Side-chain replacements in a minibinder against a phage head-tail joining protein

The target is a phage head-tail joining protein from Hyphomicrobiales, or possibly one domain of it. The site comprises an exposed strand, the nearby N-terminal loop and several surrounding side chains.

Target sequence: MRAGKLRDTVIFRRNTPVPDGRGGAEDKWGDLFETCCELQMSKGRERVAAGTISAPASGVLHVRYCSQAASLSEKDIAVIDSEIYNIRSIIDPDRRKRRLELVVERGVAV

Starting binder, 73 residues: SNIEILSTRFYKDEDGENVLSVELRAKNAEATVKIWYSDESHELLLENIGEVSPEDREEMKRIAYEILEEYLQ

Structure prediction before any mutation:
């Protein structure tokens, strides 16, 4: 992908829960890094055929390869234009460490 | 601003793309801003160690873009 195709900006965040003093934990979200990206969301029509209410919208998020991006996991989230996306997988599609494709979903509690 | 520029480097990466790399320090954090650039576009990466406030994050990006713009004049 040539420079200039990554026109959006994403901030990746990670939760490092802290003890709450009662045997549980409280969420503590922190920023990992920020980078340019391109988000391509699908239309999401494939799950409504049987009267199913709706599935979460899914898509592919493209970023430049970097060691921090390669270390992301499904526990991390992506924030683009104040919208939260869950990360489902991370793929180096040509295995050349140039671009990463992240499968993401919007509005899912998992 | 209270952001210190630690280093500035212009180079070509392994794919031959032009890169500006700026290392910066804020109160309790250090960051590296990298910008891949061409005649008509740029793509930014900001990595930080330690806490960087939203205000400092924006200032660090602004500083890096200013350095790039002056270089390209």
């Amino acid at each position: 992908m040539r420079a200039g195709k990554l026109r959006d900006t994403v901030i990746f965040r990670r939760n490092t829960p802290v003890p709450d003093g009662r045997g549980g934990a409280e969420d503590k979200w922190g920023d990992l890094f920020e980078t340019c990206c391109e988000l391509q969301m699908s239309k999401g029509r494939e799950r409504v055929a049987a009267g199913t209410i709706s599935a979460p919208a899914s898509g592919v998020l493209h970023v430049r390869y970097c060691s921090q991006a390669a270390s992301l996991s499904e526990k991390d989230i992506a924030v683009i234009d104040s919208e939260i996306y869950n990360i489902r997988s991370i793929i180096d599609p040509d295995r050349r460490k140039r671009r990463l494709e992240l499968v993401v979903e919007r509005g899912v509690a998992v | 601003s209270n952001i210190e520029i630690l280093s500035t480097r212009f180079y070509k990466d392994e794919d031959g793309e032009n890169v500006l790399s700026v290392e910066l320090r804020a109160k309790n954090a250090e960051a590296t801003v990298k910008i891949w650039y061409s005649d008509e576009s740029h793509e930014l990466l900001l990595e930080n160690i330690g806490e960087v406030s939203p205000e400092d994050r924006e200032e660090m990006k602004r500083i890096a873009y200013e350095i790039l713009e002056e270089y390209l004049q």

The binder lays its fourth strand alongside target Glu34 to Cys36. On one side, its first helix faces the acidic target residues Asp31 and Glu34; on the other, its own acidic residues meet target Arg64 and Arg98. All structures and binding effects here are computed, and none has been tested by experiment.

Every replacement is in the binder. Each variant is built from the running best, initially the starting design, and compared with it.

What happens with Glu17→Gln/Leu46→Phe?

Result: The pair is predicted to diminish binding, and the variant has no reliable docked position. Glu17, on the second strand, forms a salt bridge with target Arg64, which neutral glutamine cannot do. Leu46, on the fourth strand, pairs its backbone with target Glu34, where a bulky ring might fit poorly. Either change could be responsible.

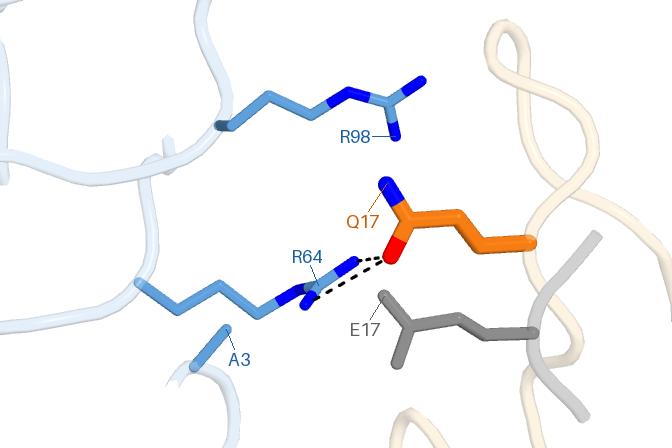
Glu17→Gln near target Ala3, Arg64 and Arg98, with the old side chain gray, the new one orange and target residues blue. These views use one predicted model apiece and draw its polar contacts as dashes; a bond that most other predictions lack is treated as absent in the text.

How does Glu17→Asn/Leu45→Lys fare?

Result: Predicted binding falls sharply, and the model cannot place the binder with confidence. Position 17 again loses its charge. Leu45, on the fourth strand, rests against target Phe33 and Cys66, a nonpolar patch that would seem to suit lysine poorly, though this pair cannot separate the two effects.

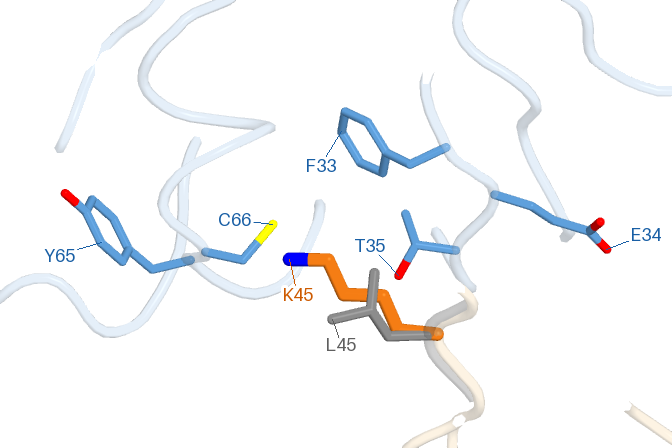
Leu45→Lys overlaid on the earlier pose, near target Phe33, Thr35 and Cys66.

What follows from Arg57→His/Lys61→Asn, both in the first helix?

Result: The variant is predicted to diminish binding greatly. Arg57 forms salt bridges with target Asp31 and Glu34, and Lys61 with Glu34. Two shorter, largely neutral side chains would leave this acidic patch without its positive partners, which may be why no dependable pose emerges.

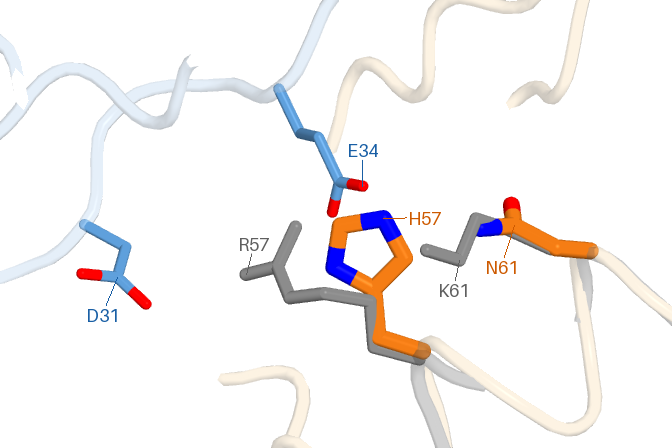
Arg57→His/Lys61→Asn overlaid on the earlier pose, facing target Asp31 and Glu34.

And Arg57→His alone?

Result: This is predicted to diminish binding, though less than the pair does, and the pose remains uncertain. Histidine probably lacks the reach and steady charge to replace arginine at target Asp31 and Glu34. The milder loss suggests that Lys61 also contributes, at least when Arg57 is gone.

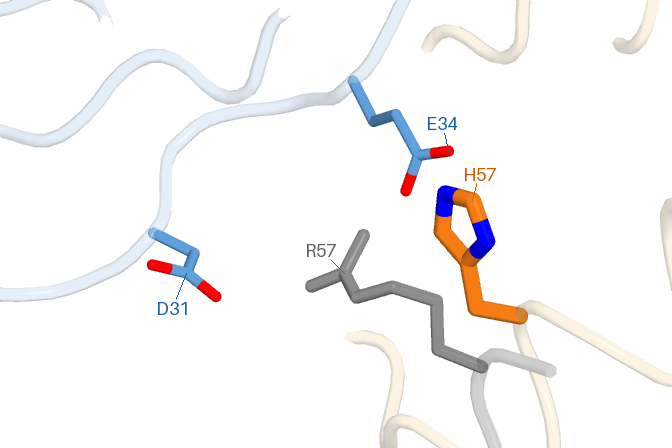
Arg57→His beside target Asp31 and Glu34.

What does Glu47→Arg/Asn48→Ser do?

Result: Modeled binding weakens, with no trustworthy arrangement of the two chains. Glu47 lies against target Gln68 at the end of the fourth strand, and Asn48, in the following loop, only grazes target Leu32. These modest contacts do not explain the loss or show which replacement causes it.

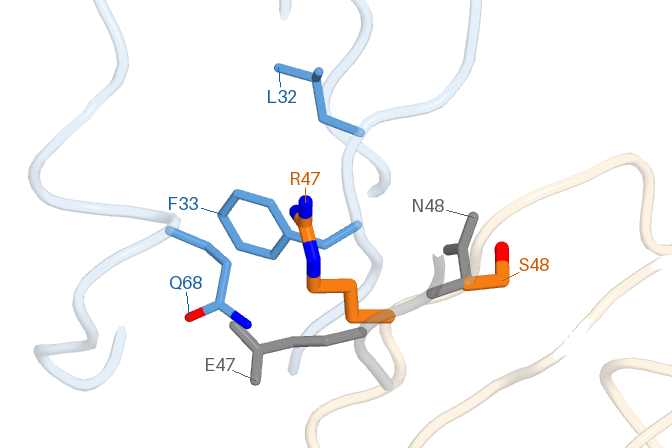
Glu47→Arg/Asn48→Ser near target Leu32, Phe33 and Gln68.

What is the effect of Asp15→Pro/Arg57→Glu?

Result: A large drop in binding is predicted, and the docking becomes uncertain. Proline removes the charge that pairs loop residue Asp15 with target Arg98, and it constrains the backbone. Glutamate at 57 would face the like charges of target Asp31 and Glu34. Repulsion is plausible, but the proline may share the blame.

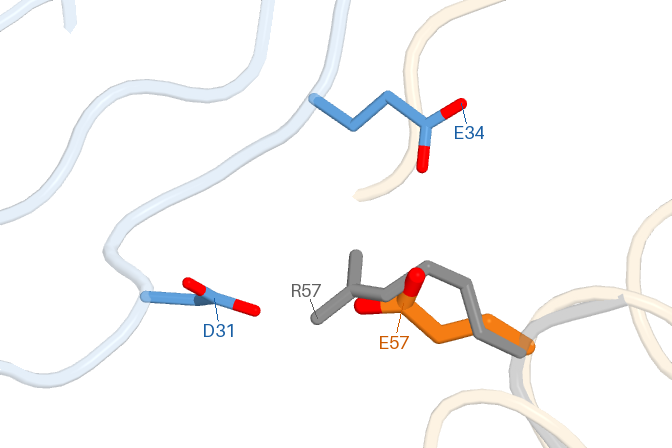
Arg57→Glu overlaid on the earlier pose, facing target Asp31 and Glu34.

How does the binder respond to Leu45→Arg?

Result: This single replacement is predicted to diminish binding severely, leaving no settled pose. Leucine covers target Phe33 and Cys66. Arginine brings a long, charged side chain that is costly to shield from water, so the likely problem is the loss of a snug nonpolar fit.

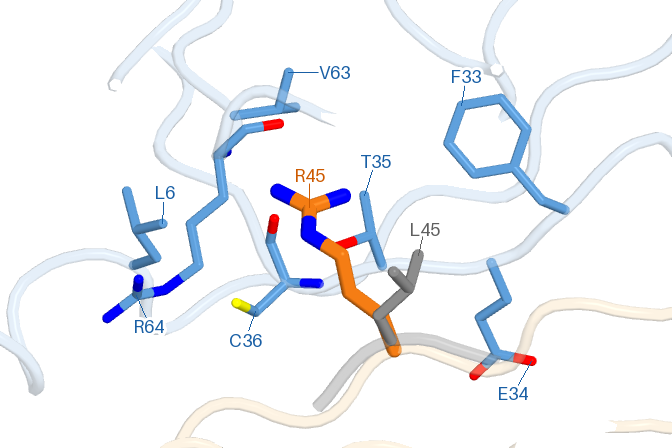
Leu45→Arg overlaid on the earlier pose, near target Phe33, Thr35, Cys36 and Arg64.

What about Glu43→Lys, on the fourth strand?

Result: Binding is predicted to be much weaker, and the complex is no longer modeled reliably. Glu43 hydrogen-bonds to the backbone of target Gly4, lies against Leu6 and Cys36, and forms a salt bridge with Arg64. Lysine's amino group cannot accept hydrogen bonds and would probably repel that arginine.

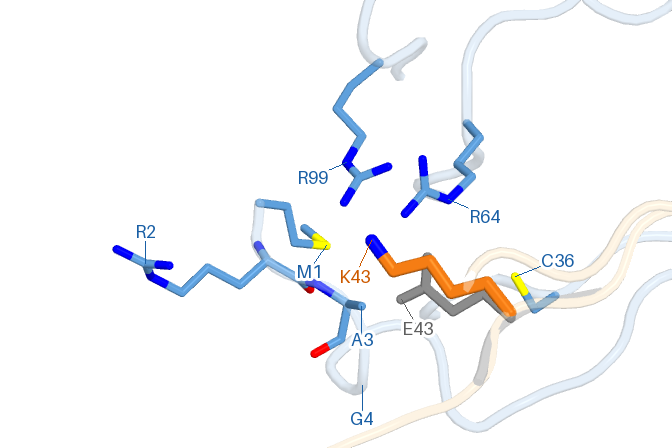
Glu43→Lys overlaid on the earlier pose, near target Gly4, Cys36 and Arg64.

What comes of Leu45→Glu?

Result: It is predicted to diminish binding greatly, again without a credible pose. A negative charge serves no better than a positive one against target Phe33 and Cys66. This points to the loss of nonpolar packing, whatever the sign of the charge.

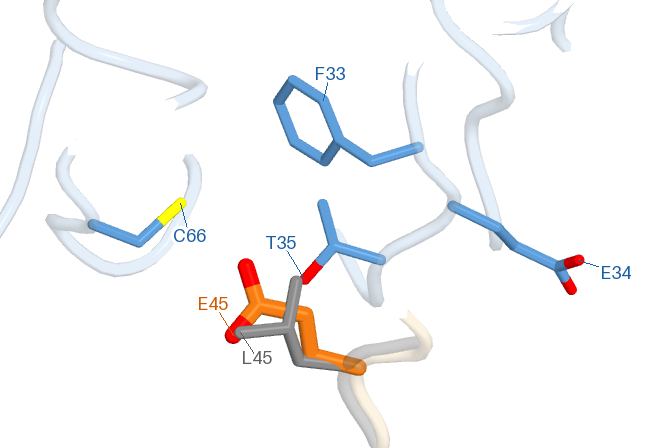
Leu45→Glu overlaid on the earlier pose, near target Phe33, Glu34, Thr35 and Cys66.

What does Leu46→Ile change?

Result: It is predicted to boost binding greatly, and the variant becomes the running best. Isoleucine keeps the backbone hydrogen bond with target Glu34 and adds side-chain contact with it. Nearby, Leu45 gains contact with target Thr35, Asn48 a hydrogen bond with Gln68, and Ile49 contact with Asp31, although Arg57 loses its salt bridge to Glu34. The spread of these changes suggests that the whole strand seats better, perhaps because leucine was an awkward fit.

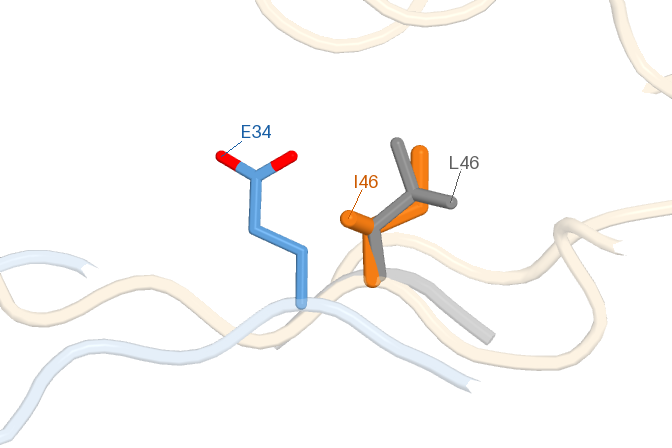
Leu46→Ile beside target Glu34.

With Ile46 in place, how does Ile49→Gln fare?

Result: Predicted binding suffers a large loss. Ile49, in the loop after the fourth strand, packs against target Asp31, Leu32 and Phe33, whereas polar glutamine makes no lasting contact. Asn48 also loses its bond with target Gln68. New contacts from Glu17 to target Arg2 and Ala3, and from Glu47 to Cys66, apparently cannot make up for this nonpolar anchor.

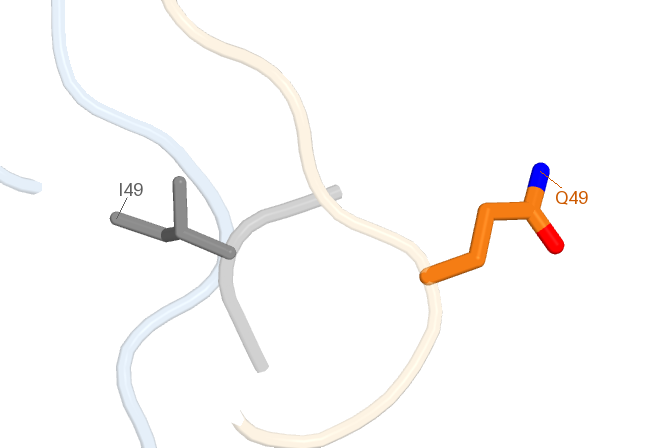
Ile49→Gln with the old binder overlaid on the new pose and no target residue close enough to be drawn.

What happens with Leu45→Ala/Lys61→Leu?

Result: Together they are predicted to diminish binding sharply, and the binder's position becomes doubtful. Alanine is too small to cover target Phe33, Thr35 and Cys66 as Leu45 now does, while leucine at 61 cannot keep the salt bridge with target Glu34. The share of each is unknown.

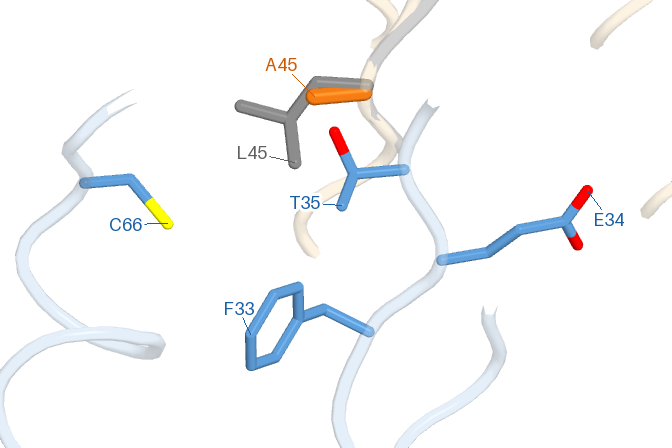
Leu45→Ala overlaid on the earlier pose, near target Phe33, Thr35 and Cys66.

What is the outcome of Leu44→Phe?

Result: The replacement is predicted to boost binding and joins Ile46 in the running best. Leu44 holds target Thr35 and Cys36 through backbone hydrogen bonds. Phenylalanine keeps these and also lies against target Thr9, Glu34, Thr35 and Cys36, while Asn48 gains a backbone bond with target Leu32. The broad ring seems to cover surface that leucine leaves unused.

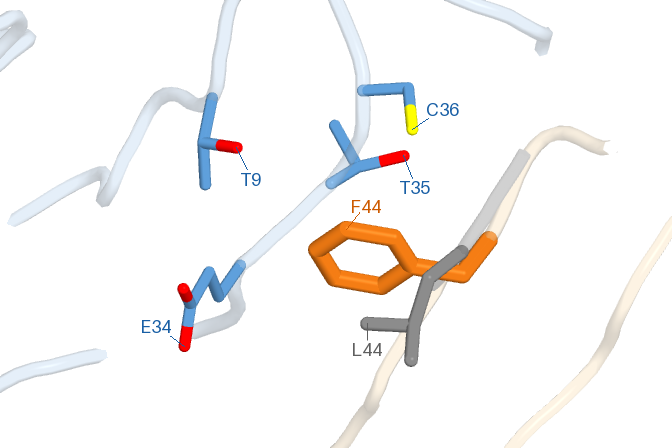
Leu44→Phe against target Thr9, Glu34, Thr35 and Cys36.

How does Leu45→Tyr/Asn48→Leu compare?

Result: The model predicts far weaker binding and finds no convincing pose. Tyrosine may be too large or polar for leucine's place against target Phe33, Thr35 and Cys66. Asn48 bonds with target Leu32 and Gln68, and leucine could alter the loop shape that allows this. Neither effect is isolated.

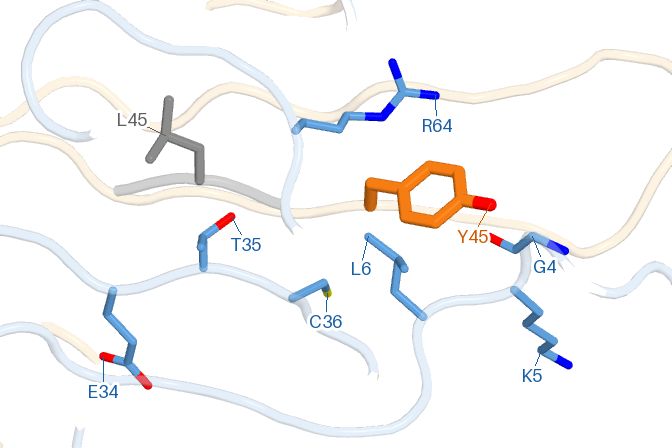
Leu45→Tyr overlaid on the earlier pose, near target Leu6, Thr35, Cys36 and Arg64.

What does Ile46→Lys do?

Result: It is predicted to diminish binding greatly, with no secure pose. Ile46 pairs its backbone with target Glu34 and lies against it, so a salt bridge might seem within reach. Yet being near an acid does not guarantee one, and a long, charged side chain may instead disturb the strand pairing.

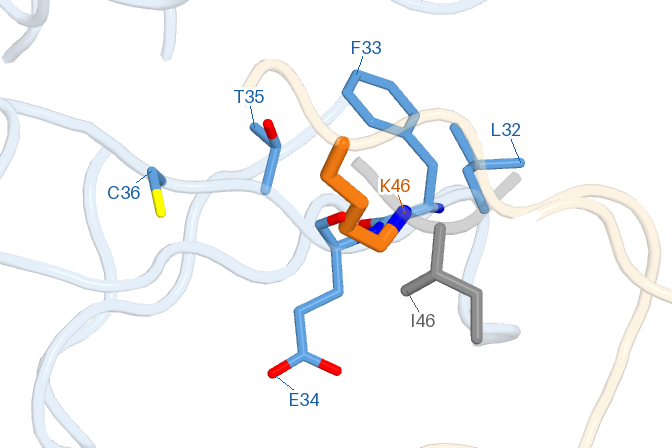
Ile46→Lys overlaid on the earlier pose, near target Phe33, Glu34 and Thr35.

What follows from Glu40→Asp/Ser41→Gly, where a loop enters the fourth strand?

Result: The pair is predicted to boost binding, and both are carried into the running best. Neither original residue has a steady target contact. Asp40 now forms a salt bridge with target Arg2, and Gly41 brushes Ala3 and Gly4. Ser38 gains a hydrogen bond to the backbone of target Ala3, and Glu43 gains contact with Gly4. Smaller side chains and glycine's flexibility may let this turn approach the target's N-terminal loop, but neither replacement can be credited alone.

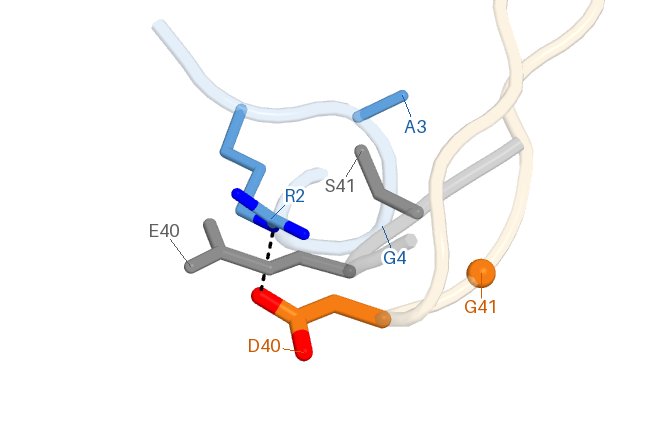
Glu40→Asp/Ser41→Gly beside target Arg2, Ala3 and Gly4.

What is the effect of Glu17→Ala/Glu43→Asp?

Result: Predicted binding is essentially unchanged, so the running best stands. Alanine gives up the salt bridge with target Arg64. Asp43 keeps its own bridge to Arg64 and its hydrogen bonds to the backbone of target Gly4 and Leu6, losing the one to Lys5, while Asp40 gains a salt bridge with that lysine. One acid at Arg64 may suffice here, although gains and losses could be cancelling.

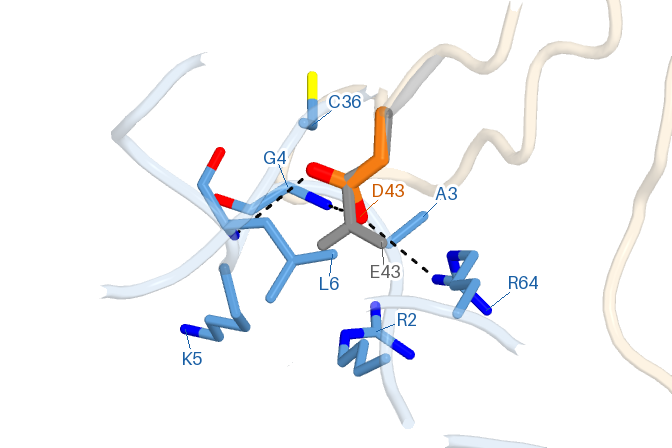
Glu43→Asp near target Gly4, Lys5, Leu6 and Arg64.

How does Ile46→Ala fare?

Result: The prediction shows no appreciable change in binding, and Ile46 stays. Alanine loses the side-chain contact with target Glu34 but keeps the backbone hydrogen bond. In this design, then, that packing seems dispensable. Taken with the leucine and lysine outcomes, this suggests that position 46 mainly needs a side chain that leaves the strand pairing undisturbed.

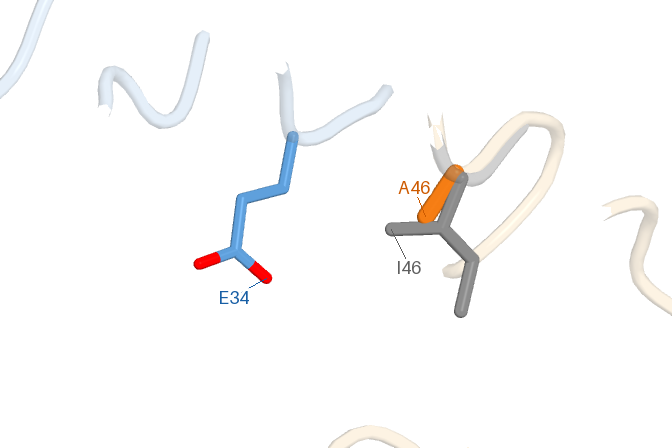
Ile46→Ala beside target Glu34.

What happens with Ser38→Pro, on the third strand?

Result: It is predicted to diminish binding. Serine hydrogen-bonds to the backbone of target Ala3, whereas proline merely rests against that residue. Proline has no hydrogen-bond donor and may also strain the strand, and the new packing apparently does not compensate.

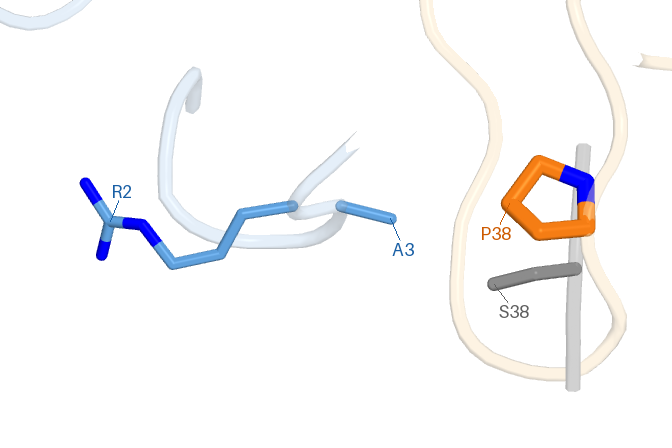
Ser38→Pro beside target Arg2 and Ala3.

The best design overall carries Glu40→Asp/Ser41→Gly/Leu44→Phe/Leu46→Ile. It has a confidently modeled interface and is predicted to bind much more strongly than the starting design.

Final binder: SNIEILSTRFYKDEDGENVLSVELRAKNAEATVKIWYSDDGHEFLIENIGEVSPEDREEMKRIAYEILEEYLQ

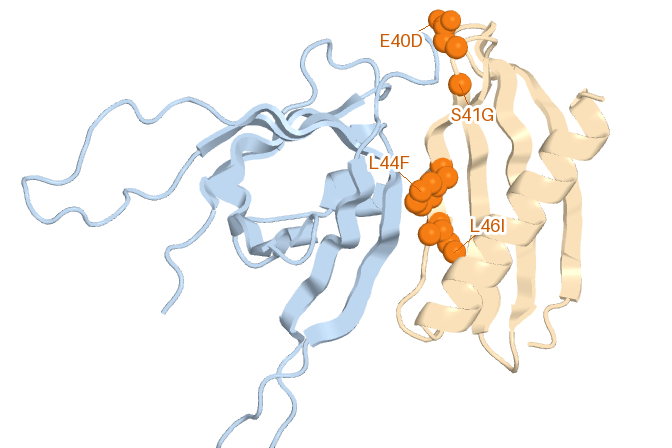
The final complex, with the target pale blue, the binder pale orange and the side chains that differ from the start shown as orange spheres.

For this target, the predictions favor a binder strand that pairs with target Glu34 to Cys36, followed by a loop that continues the backbone bonding to Leu32 and Asp31. They favor an aromatic ring at binder position 44, leucine at 45 against target Phe33 and Cys66, and a nonpolar residue such as isoleucine at 49. Position 46 does well with isoleucine and, in the final design, about equally well with alanine.

Around this core, the predictions favor an acid at binder position 43 to meet target Arg64 and the N-terminal backbone; the second acid at 17 appears less important. The turn does well with Asp40 and Gly41 together, supported by the hydrogen bond from Ser38. In the helix, the favored residues are Arg57 and probably Lys61, facing target Asp31 and Glu34. Binder Glu14 and Asp15 pair with target Arg98, though their separate value is untested.

The replacements to avoid, by these predictions, are a charge of either sign at 45, lysine at 43 or 46, glutamine at 49, proline at 38, and the loss of arginine at 57.